Student: The target is a CRM domain-containing protein from Mesangiospermae.

Target sequence: MGVGKDGVTHNMLDDVHNHWRRAEAVRIKCLGIPTLDMDNVCFHLEDKSGGKVIYRHLNVLLLYRGRNYDPKNRPMIPLMLWKPRAPIYPKLVKNVADGLTFEETKELRNQGLNSLALMKLTRNGVYVNVVQRVRDAFETEEVVRLDCTYVGTSDCKRIGVKLRDLVPCIPILFKDEQIILWRGKSDQENQASYKNEPSNL

Starting nanobody: EVQLVESGGGVVQPGGSLRLSCAASGFFIRLNPMAWYRQAAGIERELIASIRGNSRISYVDSVKGRFTISRDNSENTMYLQMNSLRAEDTGLYYCARIQKLLGNQIYWGQGTLVTVSS

Backbone model:
Amino acid sequence: MGVGKDGVTHNMLDDVHNHWRRAEAVRIKCLGIPTLDMDNVCFHLEDKSGGKVIYRHLNVLLLYRGRNYDPKNRPMIPLMLWKPRAPIYPKLVKNVADGLTFEETKELRNQGLNSLALMKLTRNGVYVNVVQRVRDAFETEEVVRLDCTYVGTSDCKRIGVKLRDLVPCIPILFKDEQIILWRGKSDQENQASYKNEPSNL
Amino acid sequence: EVQLVESGGGVVQPGGSLRLSCAASGFFIRLNPMAWYRQAAGIERELIASIRGNSRISYVDSVKGRFTISRDNSENTMYLQMNSLRAEDTGLYYCARIQKLLGNQIYWGQGTLVTVSS
């Protein structure tokens, strides 16, 4: 039973409640883009199921039904569920990134394309460590490349937009299923804010 | 083409000062982690100061308080102001562009010699 690109669905919750008839906890495996933000996954699972996450290791969760759960009179599945909305793809400033000149933007893009990939991402992969890997790389690097060769163009852009908000950072190029991320200006007061709260993305 | 050209080395008395310059071409110094290294005879080059794109600066303990790294982005030039020089500071000083993800290809200048002697 799992969470993927479609989020927390009616069918998934129905399966959870069916499993909770026989056991107090259900194992949930998370894959793909949602695993960039496992705190958000846990929030929506708890909010929409009424259960509690009592174990979390990487992309695997144990969802407990609660002491007062009645299998014979199970809760109704909420009308408002979490389906990650397709992000509005940012239009890259074709010639100029925010806060840079045209030539500076071109230089960063070329450096990113010529850099060794920080990591390779795959379709339906486990992305629990990606945000931290990018943050760690930005301690010494100005620009990083993620190789998303097997992910597909739409999912590459979704990953980039999620990383923009989560790291935070500035995506400066999406080309040939490569994601080029720039650390951004010092302090980042004007570019982005950290999100520690649940989101519908 | 990436080029780094150091200048400002010379002979100076102990306690004296020198200012090294590193003129960069082929890339924007503003966007690239940069560093000064020095090499004494028979020793590997050692990192002594660095400056990042976010203007974060670091120094090795032996030069803290005596050396100051800076840059002029409009002239695409990095500087090392060296004060209170000691005999142990004698060596060949290199500027470098440090970008670890570019396959560890550090771009070096030719070096400029600093000699601290009476």
């Amino acid at each position: 039973m799992g969470v993927g690109k479609d989020g927390v669905t009616h069918n998934m919750l129905d399966d959870v409640h069916n499993h909770w008839r026989r056991a107090e906890a259900v194992r949930i495996k998370c894959l793909g883009i949602p695993t960039l933000d496992m705190d958000n996954v846990c929030f929506h699972l708890e909010d929409k199921s009424g259960g509690k996450v009592i174990y979390r290791h990487l992309n695997v969760l144990l969802l407990y039904r609660g002491r007062n759960y009645d299998p014979k009179n199970r809760p109704m599945i909420p009308l408002m569920l979490w389906k990650p909305r397709a992000p509005i793809y940012p239009k890259l400033v074709k010639n100029v990134a925010d806060g840079l000149t045209f030539e500076e933007t071109k230089e960063l893009r070329n450096q990113g394309l010529n850099s060794l990939a920080l990591m390779k991402l795959t379709r339906n992969g486990v992305y629990v460590n990606v945000v931290q890997r990018v943050r760690d790389a930005f301690e010494t690097e100005e620009v990083v490349r993620l190789d998303c060769t097997y992910v597909g163009t739409s999912d590459c852009k979704r990953i980039g937009v999620k990383l923009r908000d989560l790291v935070p950072c500035i995506p400066i190029l999406f080309k040939d299923e490569q994601i080029i991320l720039w650390r951004g200006k010092s302090d980042q007061e004007n570019q982005a804010s950290y999100k520690n709260e649940p989101s519908n993305l | 083409e990436v080029q780094l050209v150091e200048s400002g080395g010379g002979v100076v008395q102990p306690g004296g000062s020198l200012r090294l310059s590193c003129a960069a071409s082929g890339f924007f110094i503003r966007l690239n982690p940069m560093a000064w290294y020095r090499q004494a005879a028979g020793i590997e080059r050692e990192l002594i100061a660095s400056i990042r794109g976010n203007s974060r600066i670091s120094y090795v303990d032996s030069v803290k308080g005596r050396f100051t790294i800076s840059r002029d982005n409009s002239e695409n030039t990095m500087y090392l102001q060296m004060n209170s020089l000691r005999a142990e500071d004698t060596g060949l000083y290199y500027c470098a562009r440090i970008q670890k993800l570019l396959g560890n290809q550090i771009y070096w200048g030719q070096g400029t010699l600093v000699t601290v002697s009476s």

Tutor: Every structure and binding outcome here is a prediction, with no measurement behind it.

Student: In the first round, binder F27 grazes target E107, while L101 has a backbone hydrogen bond with target L116 and rests against E141 and V144. Is F27Y+L101Q expected to increase affinity?

Tutor: No; a decrease is expected. Y27 still grazes E107. Q101 hydrogen-bonds to target S115 and V143 but loses L116 and V144, possibly a poor trade.

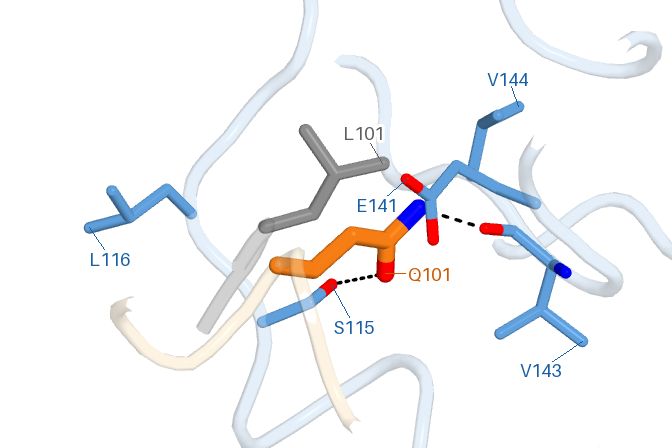
L101Q near target S115, L116 and V144, with the old side chain gray, the new one orange and target residues blue. Only one of the repeated predictions is pictured each time, with dashes for its possible hydrogen bonds; only those that persist from model to model count as bonds in the text.

Student: Binder N32 hydrogen-bonds to target E107 and Q111, and P33 brushes target T140. Is the starting design improved by N32K+P33Y?

Tutor: It appears not; predicted binding worsens greatly, with no reliable placement on the target. Either larger side chain might crowd the first binding loop, CDR1.

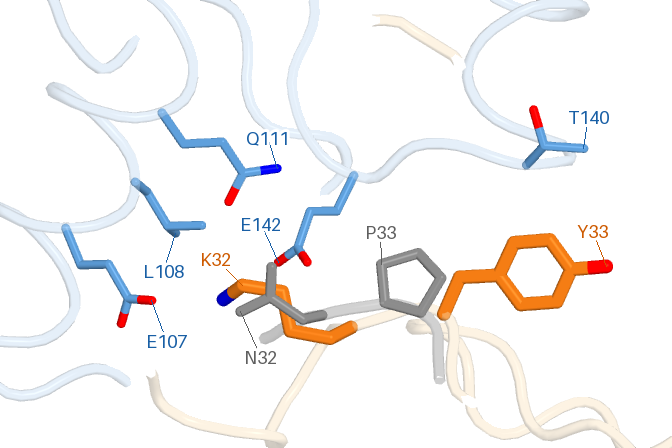
N32K+P33Y near target E107, Q111 and T140.

Student: Binder L31 lies against target E104 and L108, and R56 forms a salt bridge with target E139. What would you expect from L31R+R56Y?

Tutor: Much weaker binding, likely. No trustworthy complex emerges. Placing a charge beside nonpolar L108 could hurt, as could removing the salt bridge.

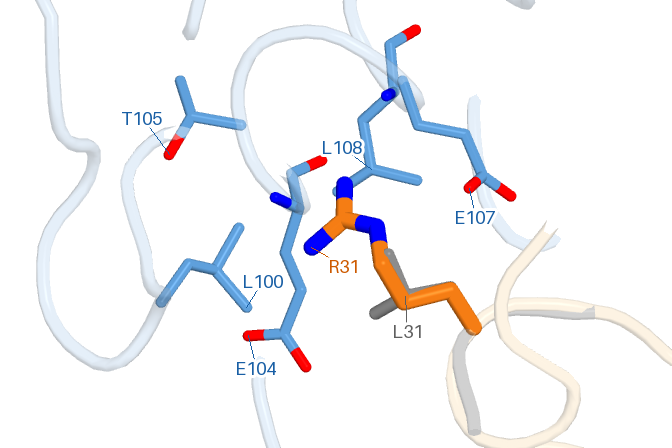
L31R overlaid on the earlier pose, near target E104 and L108.

Student: Binder F28 covers target E103, E104 and E107, and L101 meets target L116, E141 and V144. Is F28K+L101V expected to raise affinity?

Tutor: No; a large decrease is expected, and the binding position becomes uncertain. Lysine complements the glutamates' charge but lacks a flat packing face, and valine has less reach than leucine. Either might matter.

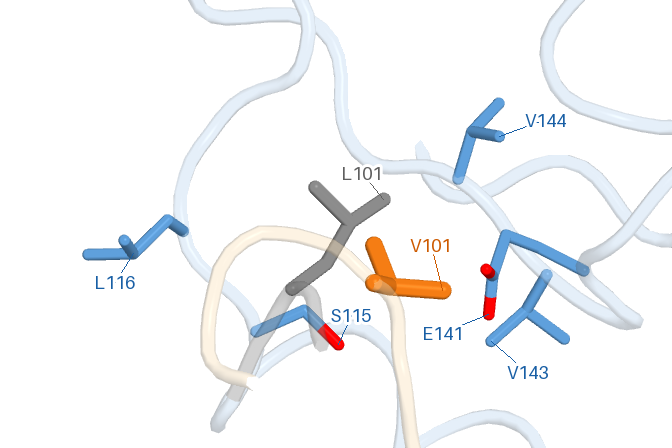
L101V near target L116, E141 and V144.

Student: Binder N32 bonds to target E107 and Q111, and L102 leans on target N114 and S115. Does N32T+L102T improve the binder?

Tutor: It appears not; modelled binding worsens. T32 only skims Q111, and T102 skims S115 and L116, suggesting that threonine is too short to keep the old contacts.

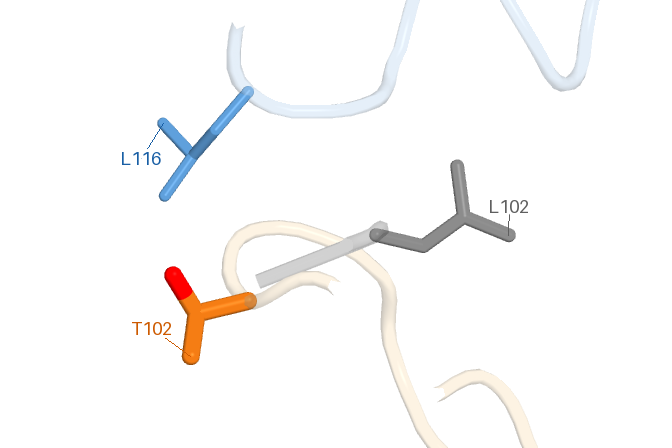
L102T near target L116, with the old binder overlaid on the new pose.

Student: What would you expect from L102Q alone, changing that contact with target N114 and S115?

Tutor: Expect roughly unchanged binding. Q102 stays against S115 and hydrogen-bonds to target Q111's backbone, perhaps offsetting lost packing. The start remains the best design so far.

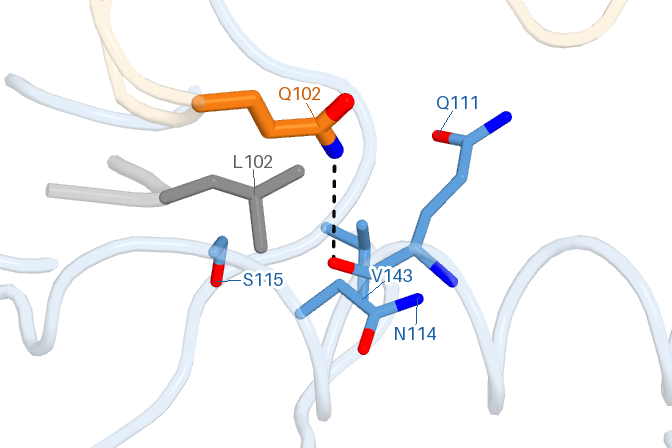
L102Q near target Q111, N114 and S115.

Student: Binder L31 touches target E104 and L108, while R52 hardly reaches target E139 and T140. Is L31F+R52L expected to increase affinity?

Tutor: Yes, an increase is expected, and both mutations carry forward. The binder shifts: F31 keeps leucine's partners and adds target E142 and a backbone hydrogen bond to Q111, while L52 grazes T140. Binder G53 and N54 gain hydrogen bonds to target R183 and E139, though N32 loses its bond to Q111. The larger ring may fill the space better, but either mutation could contribute.

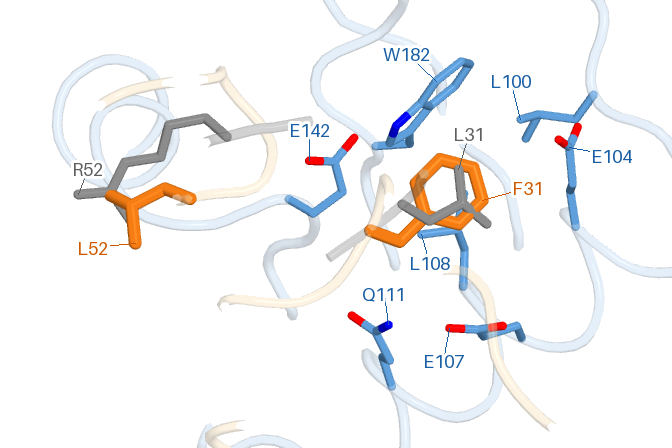
L31F+R52L with target E104, L108, Q111 and E142.

Student: Binder F28 still covers the target's E103, E104 and E107, and N54 bonds to target E139's backbone. Is this new design improved by F28R+N54D?

Tutor: It appears not; predicted binding is far worse, without a dependable pose. Losing the ring may be costly, and aspartate may be repelled by E139.

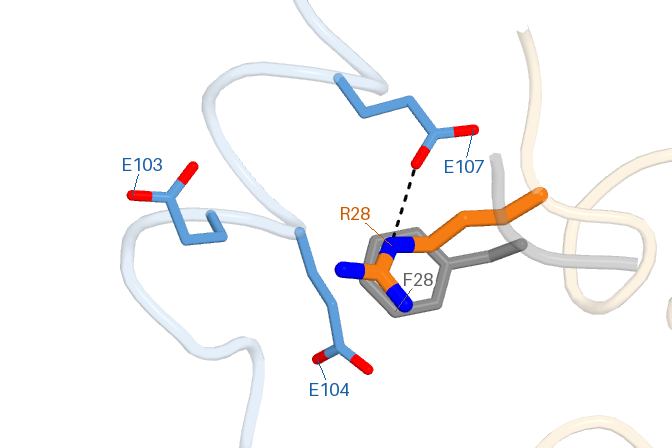
F28R near target E103, E104 and E107.

Student: Binder F31 sits among target E104, L108 and E142, and K100 lightly touches target E141. What would you expect from F31R+K100R?

Tutor: Much weaker binding, likely, with no settled arrangement. K100R conserves charge, so replacing a hydrophobic ring with arginine is the likelier cause, though unproven.

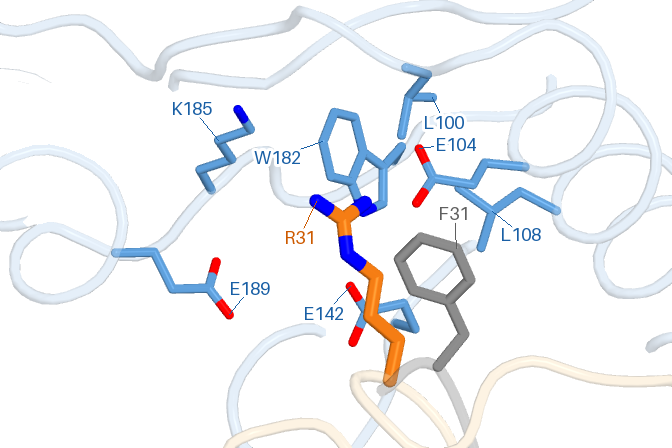
F31R overlaid on the earlier pose, near target L108, E142 and W182.

Student: Is F28K+F31N, replacing both binder rings along the target helix from E103 to L108, expected to increase affinity?

Tutor: No; a steep decrease is expected. The binder cannot be placed reliably, plausibly because these polar side chains cannot reproduce the rings' packing.

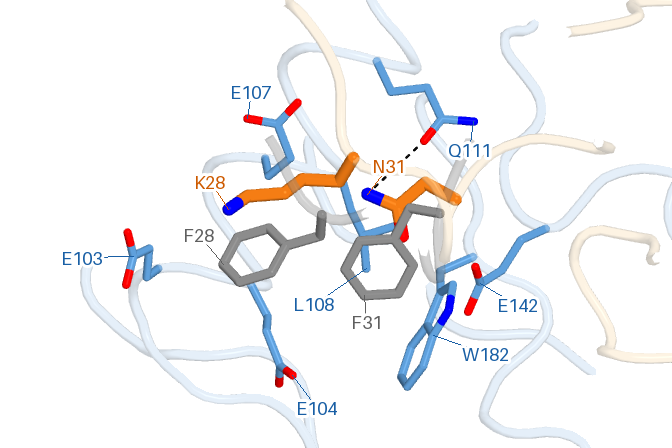
F28K+F31N near target E104, E107 and L108.

Student: Binder L102 has no consistent target contact in the best design so far. Is the binder improved by L102Q now?

Tutor: It appears not; predicted binding hardly changes. Q102 finds no lasting partner either, which probably explains the tolerance. Leucine stays.

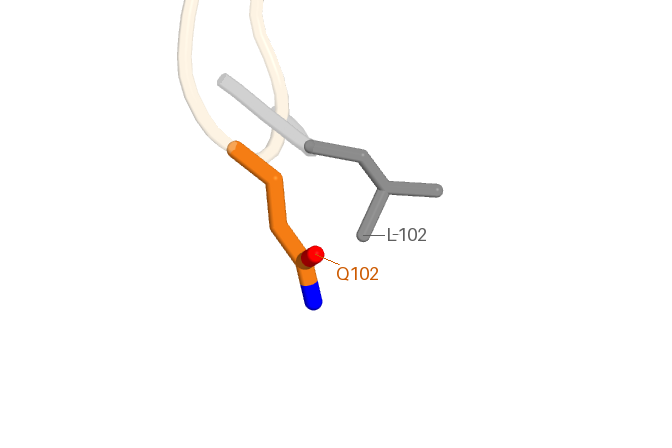
L102Q with the old binder overlaid on the new pose and no target residue close enough to draw.

Student: What would you expect from F28N alone, replacing the ring over target E103, E104 and E107?

Tutor: Expect far weaker binding. N28 contacts and hydrogen-bonds to E107 but loses E103 and E104, and binder N32 loses its E107 bond. L101 and L102 regain target contacts, apparently too little compensation. This round isolates position 28 and suggests that broad packing is worth more there than an added hydrogen bond.

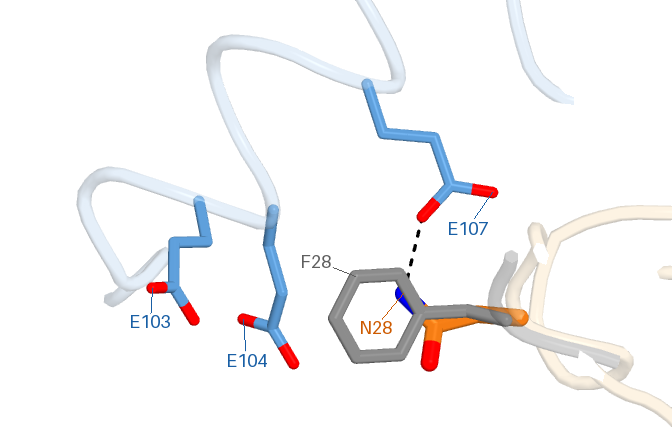
F28N near target E103, E104 and E107.

Student: Binder S55, in CDR2, has no regular partner on the target. Is S55G expected to increase affinity?

Tutor: Yes, an increase is expected, so G55 is kept. It grazes target Q188, and binder N32 recovers its hydrogen bond to target Q111. So faint a direct contact explains little; glycine's backbone freedom may help the loop settle.

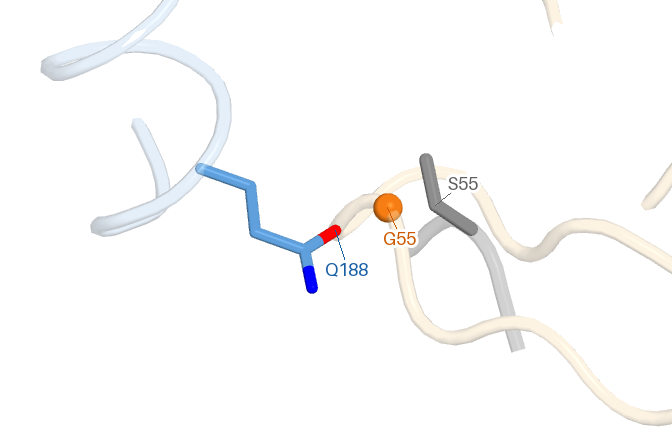
S55G near target Q188.

Student: Binder F31 now nestles among target L100, E104, L108, E142 and W182, with a backbone bond to Q111. Does F31M improve the binder?

Tutor: It appears not; computed binding worsens sharply. M31 retains only E104 and L108, the partners leucine had. Hydrophobicity alone seems insufficient: the ring's breadth and rigidity probably help it span this site.

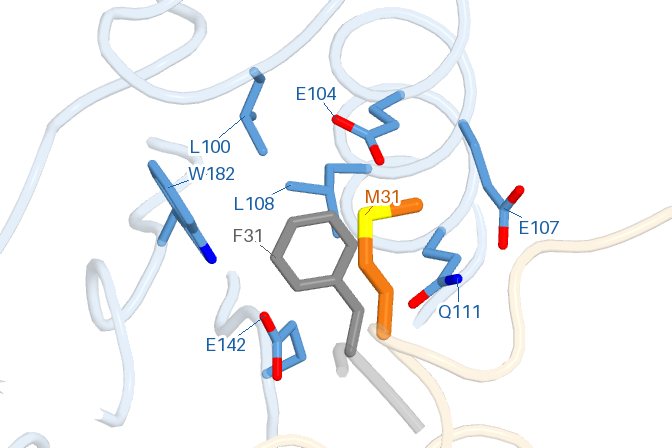
F31M near target L100, L108, E142 and W182.

Student: Binder F28 lies across target E103, E104 and E107, and G55 brushes target Q188. What would you expect from F28S+G55T?

Tutor: Much weaker binding, likely, and no convincing complex forms. Losing F28's packing could suffice, though branched threonine may also restrict CDR2.

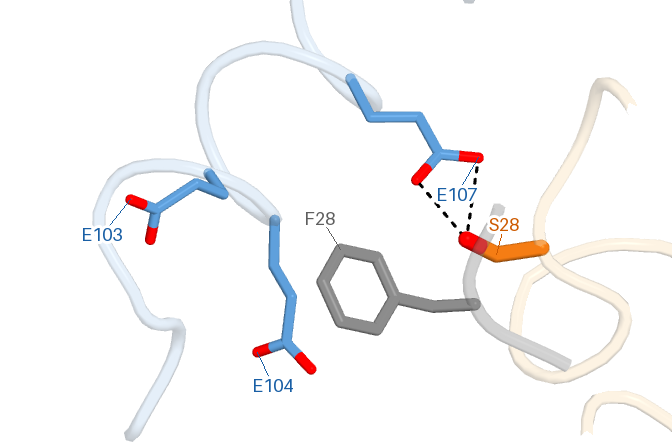
F28S near target E103, E104 and E107.

Student: Binder R30 forms salt bridges with target E104 and E189, while P33 now lacks a stable contact. Is R30Y+P33M expected to raise affinity?

Tutor: Yes, an increase is expected, and both are kept. The pose shifts, Y30 lies against E104 and hydrogen-bonds to it, and binder L101 regains its backbone bond with target L116. M33 has no persistent contact. Tyrosine may suit E104 by combining a ring with a hydroxyl, but replacing proline could also reshape the loop.

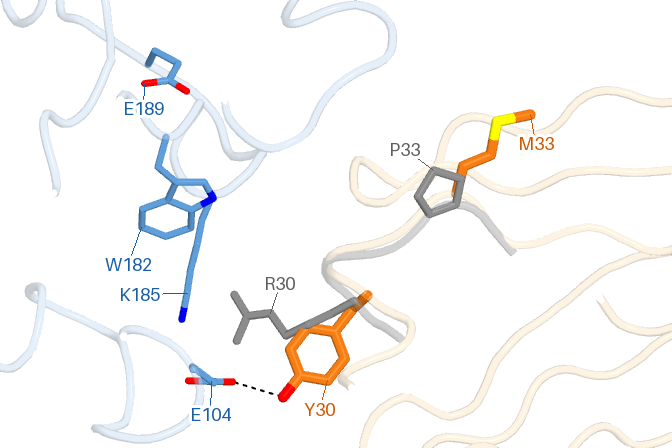
R30Y+P33M near target E104, W182 and E189.

Student: Binder G53's backbone hydrogen-bonds to target R183, and R56 holds target E139 through a salt bridge and a hydrogen bond. Is the binder improved by G53E+R56N?

Tutor: It appears not; predicted binding falls greatly, leaving the pose unclear. Adding negative charge and removing positive charge probably suits this acidic stretch poorly, and glutamate may not fit where glycine does.

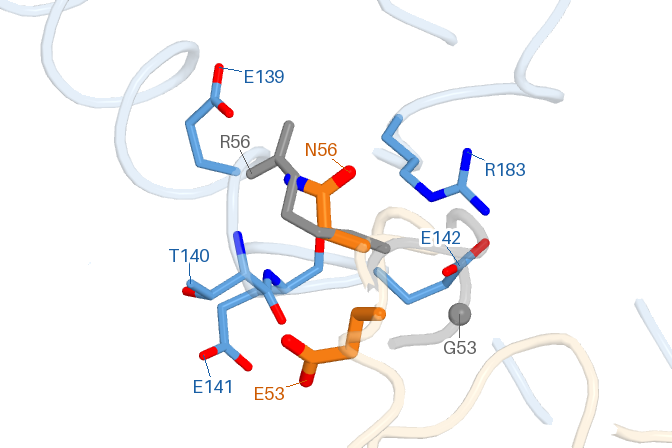
G53E+R56N overlaid on the earlier pose, near target E139, E141, E142 and R183.

Student: Which design ranks highest overall?

Tutor: The one carrying R30Y+L31F+P33M+R52L+S55G, predicted to bind far better than the start, with a confidently modelled interface.

Final sequence: EVQLVESGGGVVQPGGSLRLSCAASGFFIYFNMMAWYRQAAGIERELIASILGNGRISYVDSVKGRFTISRDNSENTMYLQMNSLRAEDTGLYYCARIQKLLGNQIYWGQGTLVTVSS

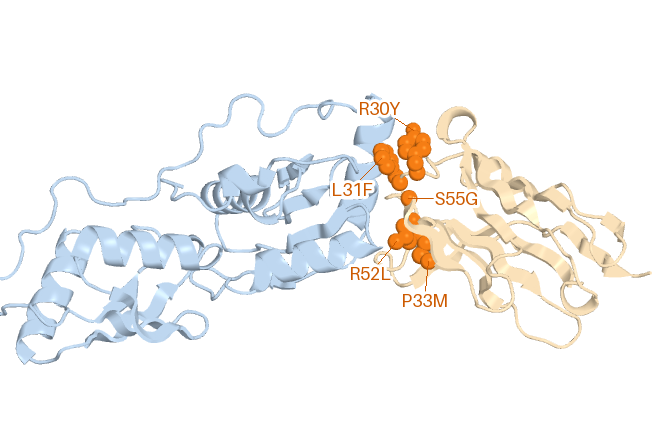
The final complex, with the target pale blue, the binder pale orange and side chains that differ from the start as orange spheres.

Student: What does this target want from a binder?

Tutor: The predictions favor aromatic CDR1 side chains against the target helix from E103 to Q111. Single mutations make the clearest case for binder F28, lying across the glutamates, and F31, reaching target L108 and E142. Binder Y30 and N32 add hydrogen bonds to that helix, though neither is changed alone.

In CDR2, they favor glycine at 55 and, less certainly, L52 against target T140, G53 beside target R183 and a positive R56 for target E139. In CDR3, L101 supplies packing and a backbone bond to target L116, while position 102 accepts leucine or glutamine.

They argue against small polar residues at 28 and even methionine at 31. Every variant with lysine or arginine at either position also fares badly, albeit alongside another mutation. Acidic as this helix is, the predictions favor covering it with rings over simply matching its charge.